The binder covered a mostly helical face of the DUF4351 domain-containing protein from Nostocales. Leucines ran through the middle of this face, with glutamates and arginines around them, so the surface offered a hydrophobic core and a rim of mixed charge.

Target sequence: MQESVIYQDILQKGQEQGKQQEAFSLCMSLLSERFGQMDESIYQNVQVLKTEQLEALCRALLRMSEIDDLVIWLEQNTSS

The starting design, an 89-residue minibinder: MEEEEEEEEEERRRRRELILEALRIARDYVRILRALSAAAGSSPGPPRARARRRRVRRILRRLLRIIREVAEEVGIPVGEELEELEAAL

A model of the two together, with the target as the first chain:
């Protein structure tokens, strides 16, 4: 029972990390197409977002006009 | 009056351009997915290639879902384009 719970926890964390990396890859594709090369600080702020936040960013990117909109979005959607 | 209508039309045009841009990215993923499938031929291929194909398919599925959701929210019709791309999944 304990080993099964530990194994399921490892699997879930691996699956969540995989989903997060996939969502991050998608966000970077959209960001690169829209704004080109990103600052290191922006890259790091996006890289730490959870899957749900990355999906929200992807949706926001389809509405953003300027890089300043991205900075504002990140300030509002990341905790310091 | 006329200025407000012009601003709304330009905003709608810009939103359409952003959605078309995302559709272009989706077509790139479809092209990659098809190339991975063609490289495998009639067999499923080696495990690493199968894993890459599944990852690309998952990324494409996520992108198409997001495009559909945003397009519906902003009123841009892309149903035919999405159906064509979804058939590649």
């Amino acid at each position: 029972m304990q080993e099964s719970v530990i194994y399921q926890d490892i699997l879930q964390k691996g699956q969540e990390q995989g989903k997060q990396q996939e969502a991050f890859s998608l966000c970077m594709s959209l960001l690169s197409e829209r704004f080109g090369q990103m600052d290191e600080s922006i890259y790091q702020n996006v890289q730490v977002l959870k899957t749900e936040q990355l999906e929200a960013l992807c949706r926001a990117l389809l509405r953003m006009s300027e890089i300043d909109d991205l900075v504002i979005w990140l300030e509002q959607n990341t905790s310091s | 009056m006329e200025e407000e209508e012009e601003e709304e039309e330009e905003e709608r045009r810009r939103r359409r351009e952003l959605i078309l841009e995302a559709l272009r990215i989706a077509r790139d993923y479809v092209r990659i997915l098809r190339a991975l499938s063609a490289a495998a031929g009639s067999s499923p291929g080696p495990p690493r290639a199968r894993a890459r194909r599944r990852r690309v398919r998952r990324i494409l599925r996520r992108l198409l879902r997001i495009i559909r959701e945003v397009a519906e929210e902003v009123g841009i019709p892309v149903g035919e384009e999405l159906e064509e791309l979804e058939a590649a999944l």

Nothing was measured in a lab: the structures were predicted, and each effect was judged from a model's rating of the interface.

The binder met the target with two helices. On helix 1, Leu18 and Ile25 supplied the main nonpolar packing. Helix 2 laid Ile59, Leu63, Ile66 and Val70 against the target, while its arginines paired with target Glu22 and Glu55 and its glutamates with target Arg59 and Arg63.

R14F/I66R was predicted to be very harmful relative to the starting design. Binder Arg14 had hydrogen-bonded to target Ser65, and binder Ile66 had rested against target Cys58 and Arg59. The new design could not be placed reliably on the target, so any explanation rested on those old contacts. A phenylalanine side chain cannot make that hydrogen bond, and an arginine at 66 would bring positive charge up to target Arg59. Either could have been responsible.

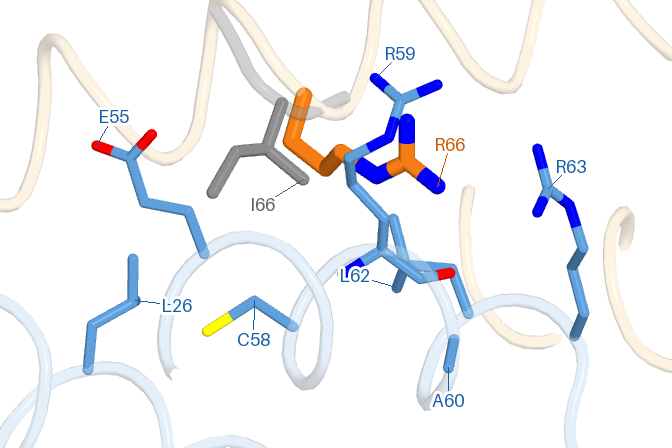
I66R overlaid on the earlier pose near target Cys58, Arg59 and Leu62, with the old side chain in gray, the new one in orange and target residues in blue. These views use one predicted model apiece and draw its polar contacts as dashes; a bond that most other predictions lack is treated as absent in the text.

I59H/E73Y was predicted to diminish binding sharply. On helix 2, Ile59 had packed against target Glu22, and Glu73 had formed a salt bridge with target Arg63. No dependable complex emerged. Histidine is more polar than isoleucine and tyrosine lacks glutamate's charge, so both contacts may have suffered.

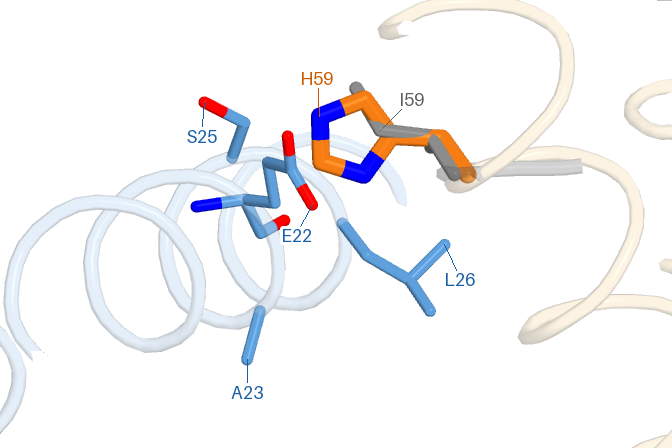
I59H overlaid on the earlier pose, beside target Glu22, Ala23, Ser25 and Leu26.

The single swap L18K was predicted to be severely damaging. Leu18, on binder helix 1, had nestled among target Arg34, Leu62 and Arg63, and with lysine there the binder's position became uncertain. The likely reason was that a positive charge had replaced a nonpolar group in a site flanked by arginines.

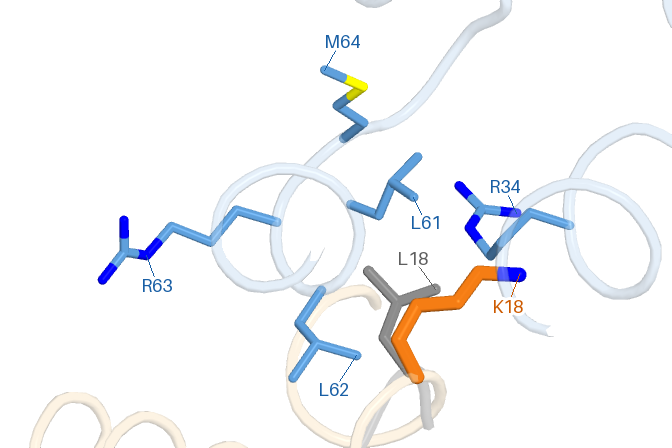
L18K superimposed on the earlier pose, among target Arg34, Leu62 and Arg63.

For L63A, the prediction was a large loss of binding. Binder Leu63, on helix 2, had lain against target Leu26 in the hydrophobic middle of the face, and the alanine design found no convincing placement. In this sequence, shortening the side chain probably removed packing that the neighbouring residues could not make up.

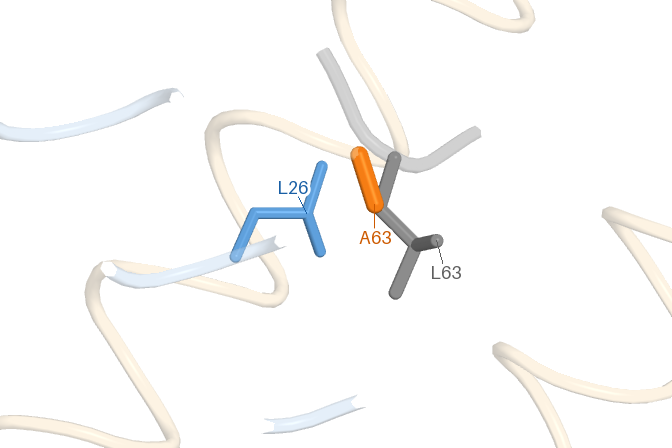
L63A next to target Leu26.

R24Y/I66A was predicted to be highly harmful. Arg24 on binder helix 1 had only grazed target Glu33, whereas Ile66 on helix 2 had packed against target Cys58 and Arg59. The new contacts could not be read with confidence. Losing the isoleucine's bulk was a plausible cause, but the design also removed a positive charge near an acidic target residue, and the effects could not be separated.

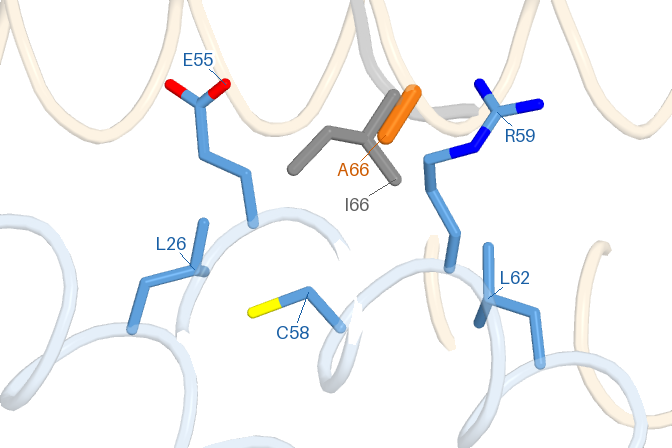
I66A overlaid on the earlier pose, with target Leu26, Cys58, Arg59 and Leu62.

Combining L63Y/E69D was predicted to diminish binding greatly. The binder's Leu63 had touched target Leu26 and its Glu69 had paired with target Arg59, and no trustworthy pose remained after the swaps. Tyrosine may have been too large or polar for the leucine patch, and aspartate, which keeps the charge but is one carbon shorter, may have fallen short of the arginine.

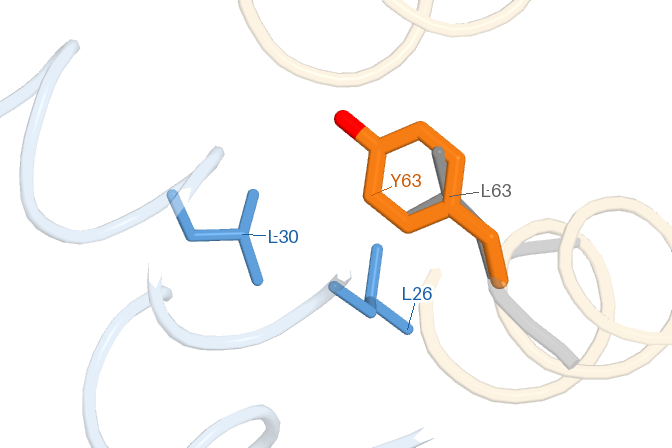
L63Y set onto the earlier pose, near target Leu26 and Leu30.

Y29L/E69N was predicted to be very damaging. Binder Tyr29 had hydrogen-bonded to target Ser29 from helix 1, while binder Glu69 had held target Arg59 from helix 2. Leucine has no hydroxyl and asparagine no charge, so the design presumably weakened a polar link on each helix. Its arrangement on the target was unresolved.

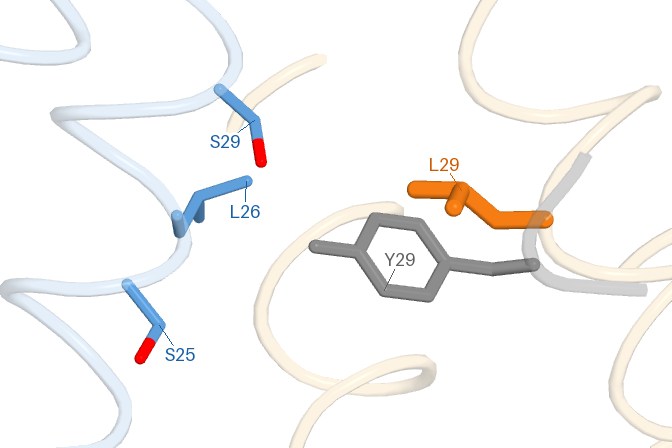
Y29L overlaid on the earlier pose, beside target Ser25, Leu26 and Ser29.

E73N alone was predicted to be strongly harmful. The swap took away the charge with which binder Glu73 had engaged target Arg63, and the binder no longer settled into a clear position. Asparagine can still form hydrogen bonds, which suggested that glutamate's charge, its reach or both mattered here.

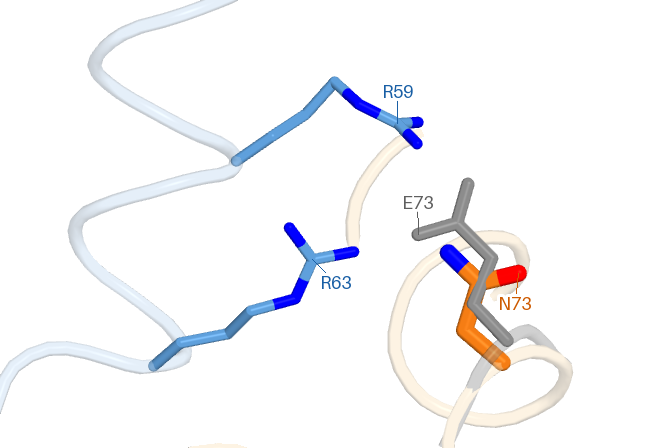
E73N superimposed on the earlier pose, with target Arg59 and Arg63.

A22F was predicted to diminish binding, though less steeply. Ala22 on binder helix 1 had just brushed target Leu30 and Leu62. Such a spot can look like a hydrophobic cavity waiting to be filled, but the phenylalanine design gave no reliable complex. There was probably too little room for a ring.

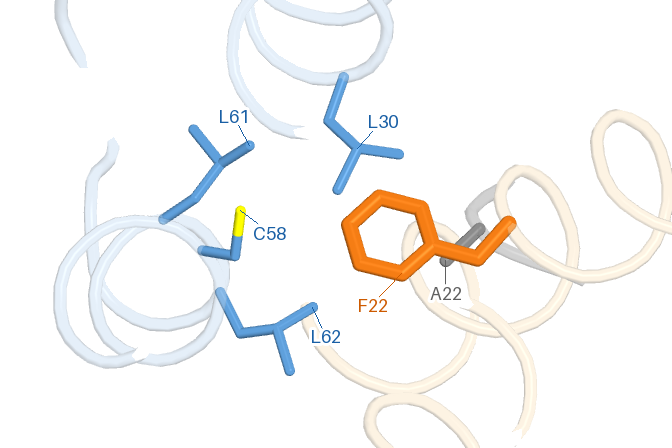
A22F facing target Leu30, Cys58, Leu61 and Leu62.

A harmful effect was predicted for R62Y. Binder Arg62, on helix 2, had done two jobs, packing along target Ala23, Leu26 and Glu55 and forming a salt bridge with that glutamate. Where the tyrosine sat was uncertain. It could not have kept the charge pair, and its rigid ring may have fitted the surface less well than a flexible chain.

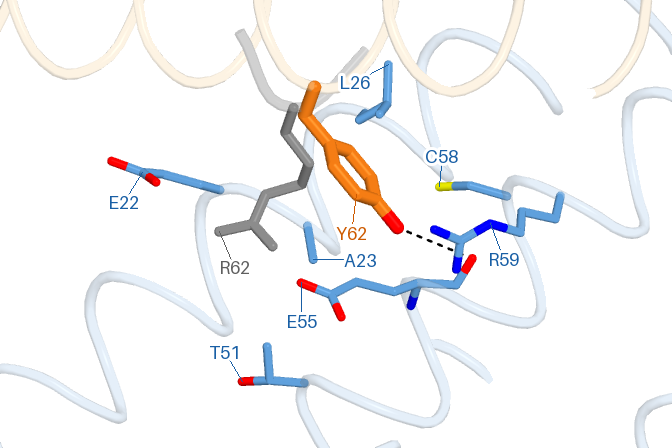
R62Y among target Ala23, Leu26 and Glu55.

R58L was predicted to be damaging. Binder Arg58, also on helix 2, had lain alongside target Glu22 and paired with its charge. The leucine design lacked a well-defined pose, and a nonpolar side chain was presumably a poor partner for this acidic part of the rim.

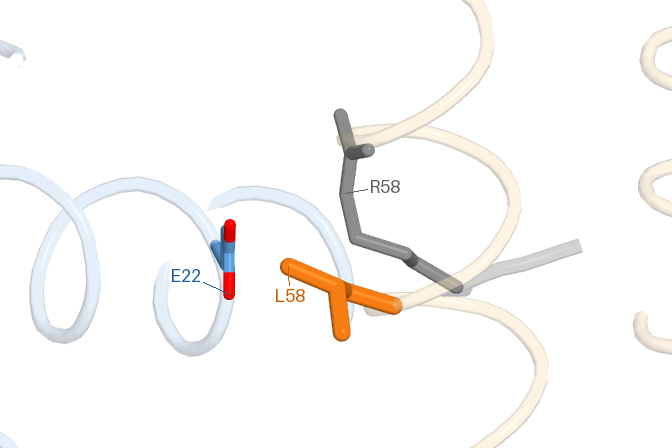
R58L beside target Glu22.

I59L was predicted to be harmful. Binder Ile59 had leaned on target Glu22, and the new design could not be positioned with confidence. The two residues share size and hydrophobicity and differ in where they branch. Shape may have mattered, but the contacts did not explain the result.

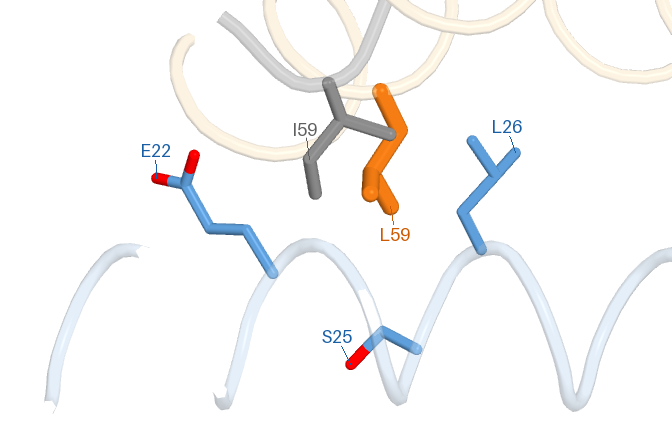
I59L with target Glu22, Ser25 and Leu26.

D28R was predicted to boost binding greatly. Asp28 on binder helix 1 had made no lasting contact with the target, whereas Arg28 reached target Glu33 and formed a salt bridge. That glutamate already had the like charge of binder Glu21 close by, so trading a short acid for a long basic side chain probably eased an overly negative region as well. This became the best design so far, and D28R was carried forward.

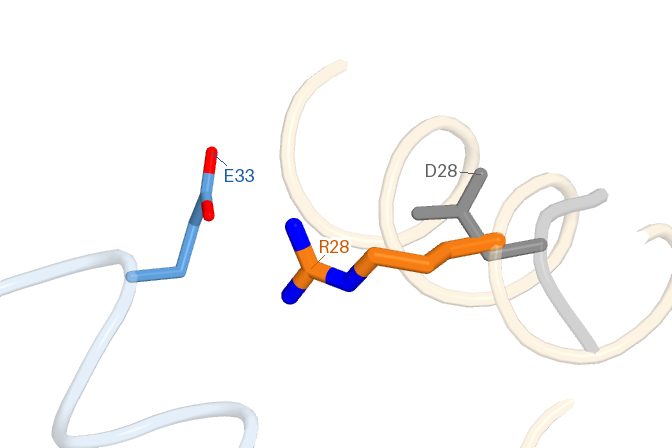
D28R and target Glu33.

Added to the D28R design, L63M/E69F was predicted to be severely damaging. Binder Leu63 had still packed against target Leu26 and binder Glu69 had still bridged to target Arg59, but the new design had no credible placement. Methionine kept the nonpolar character while phenylalanine abolished the charge, making the salt bridge a natural suspect. Glu69 had not been swapped alone, however, so its share remained unknown.

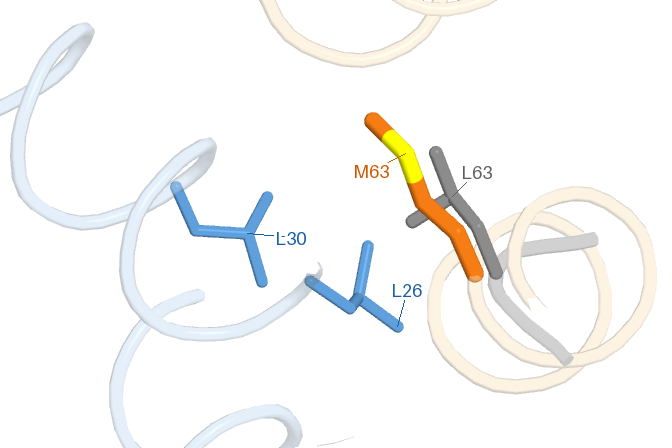
L63M overlaid on the earlier pose, near target Leu26 and Leu30.

I59H/R62K was predicted to diminish binding drastically. In the best design so far, binder Ile59 touched target Glu22 and Leu26, and binder Arg62 spanned target Ala23, Leu26 and Glu55. The altered complex was too uncertain to interpret. Lysine preserved the positive charge, and I59H had now appeared in two poorly rated designs, which hinted that histidine was unsuitable without isolating it.

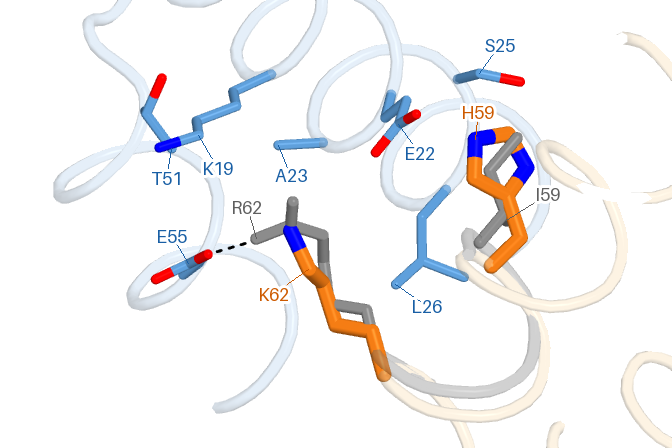
I59H/R62K with target Glu22, Ala23, Leu26 and Glu55.

V70E/E73W was predicted to be harmful. Binder Val70 had packed against target Arg59 and Leu62. Glu70 kept the leucine contact and took over the salt bridge to target Arg63 from position 73, where tryptophan found no steady partner. Elsewhere, binder Arg15 came up against the like charge of target Arg63, and binder Arg55 lost its hydrogen bond to target Ser25. Relocating the salt bridge apparently did not offset these costs.

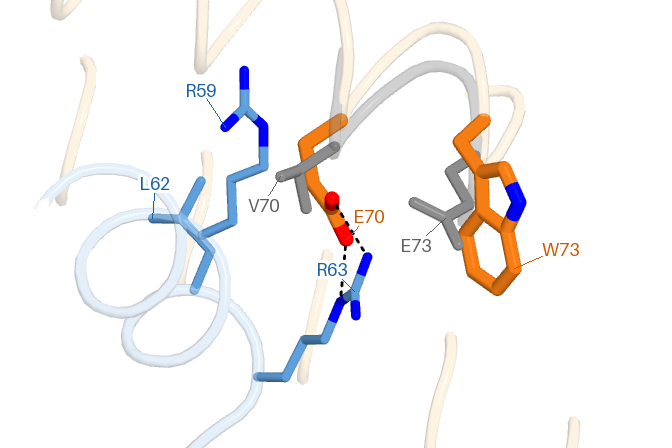
V70E/E73W beside target Arg59, Leu62 and Arg63.

R62L/L63A was predicted to be advantageous, and both swaps were kept alongside D28R. The binder's new Leu62 packed against target Ala23, Leu26 and Glu55 as the arginine had, without the salt bridge, and its Ala63 still reached target Leu26. Binder Ile19 and Ala22 gained packing against target Leu62. In exchange, binder Arg14 lost its hydrogen bond to target Ser65, and binder Ile25 and Ile59 drew away from target Leu30 and Leu26, respectively.

These scattered changes suggested a small reseating of the binder. L63A alone had been predicted to be very harmful in the starting design, so its effect seemed to depend on context. A leucine next door may have covered target Leu26 well enough to permit a smaller residue at 63, although Arg28 was now present too, and neither new swap could be credited separately.

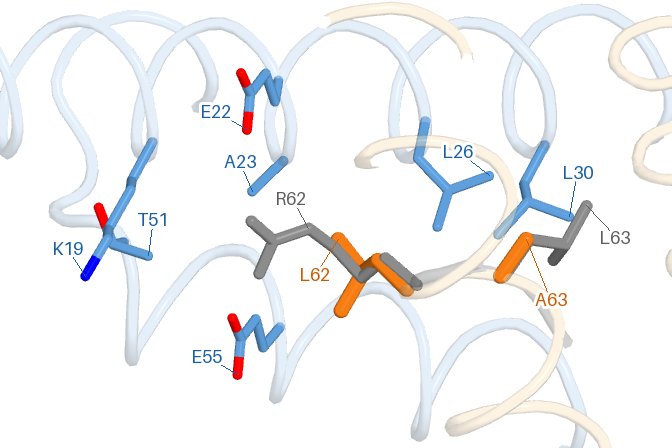
R62L/L63A among target Ala23, Leu26, Leu30 and Glu55.

The best design overall was D28R/R62L/L63A, which had a confidently modelled interface and was predicted to bind far better than the start.

Its sequence: MEEEEEEEEEERRRRRELILEALRIARRYVRILRALSAAAGSSPGPPRARARRRRVRRILRLALRIIREVAEEVGIPVGEELEELEAAL

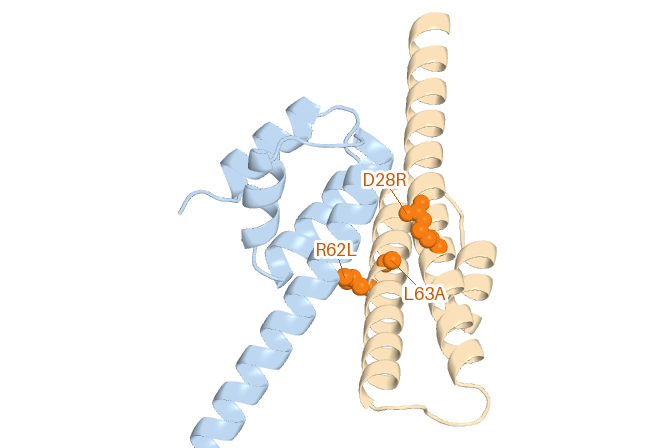
The whole final complex, with the target in pale blue, the binder in pale orange and the D28R/R62L/L63A side chains as orange spheres.

Taken together, the predictions favored aliphatic side chains over the target's leucines. In the final design, binder Leu18, Ile19, Ala22 and Val70 gathered around target Leu62, binder Leu62 and Ala63 covered target Leu26 as a pair, and binder Ile66 lay against target Cys58 and Arg59. Single swaps supported leucine at binder position 18, a small residue at 22 and isoleucine at 59.

Around that core, the predictions favored long side chains of opposite charge to the rim. The clearest cases were binder Arg28 for target Glu33, Arg58 for target Glu22 and Glu73 for target Arg63. Binder Glu69, paired with target Arg59, and binder Tyr29, bonded to target Ser29, also looked worth keeping, though like Ile66 and Val70 they were changed only in combination. The predictions argued against a positive charge at binder position 18, aromatic rings at 22 or 62, neutral replacements at 58 or 73, and shrinking 63 with no accompanying change.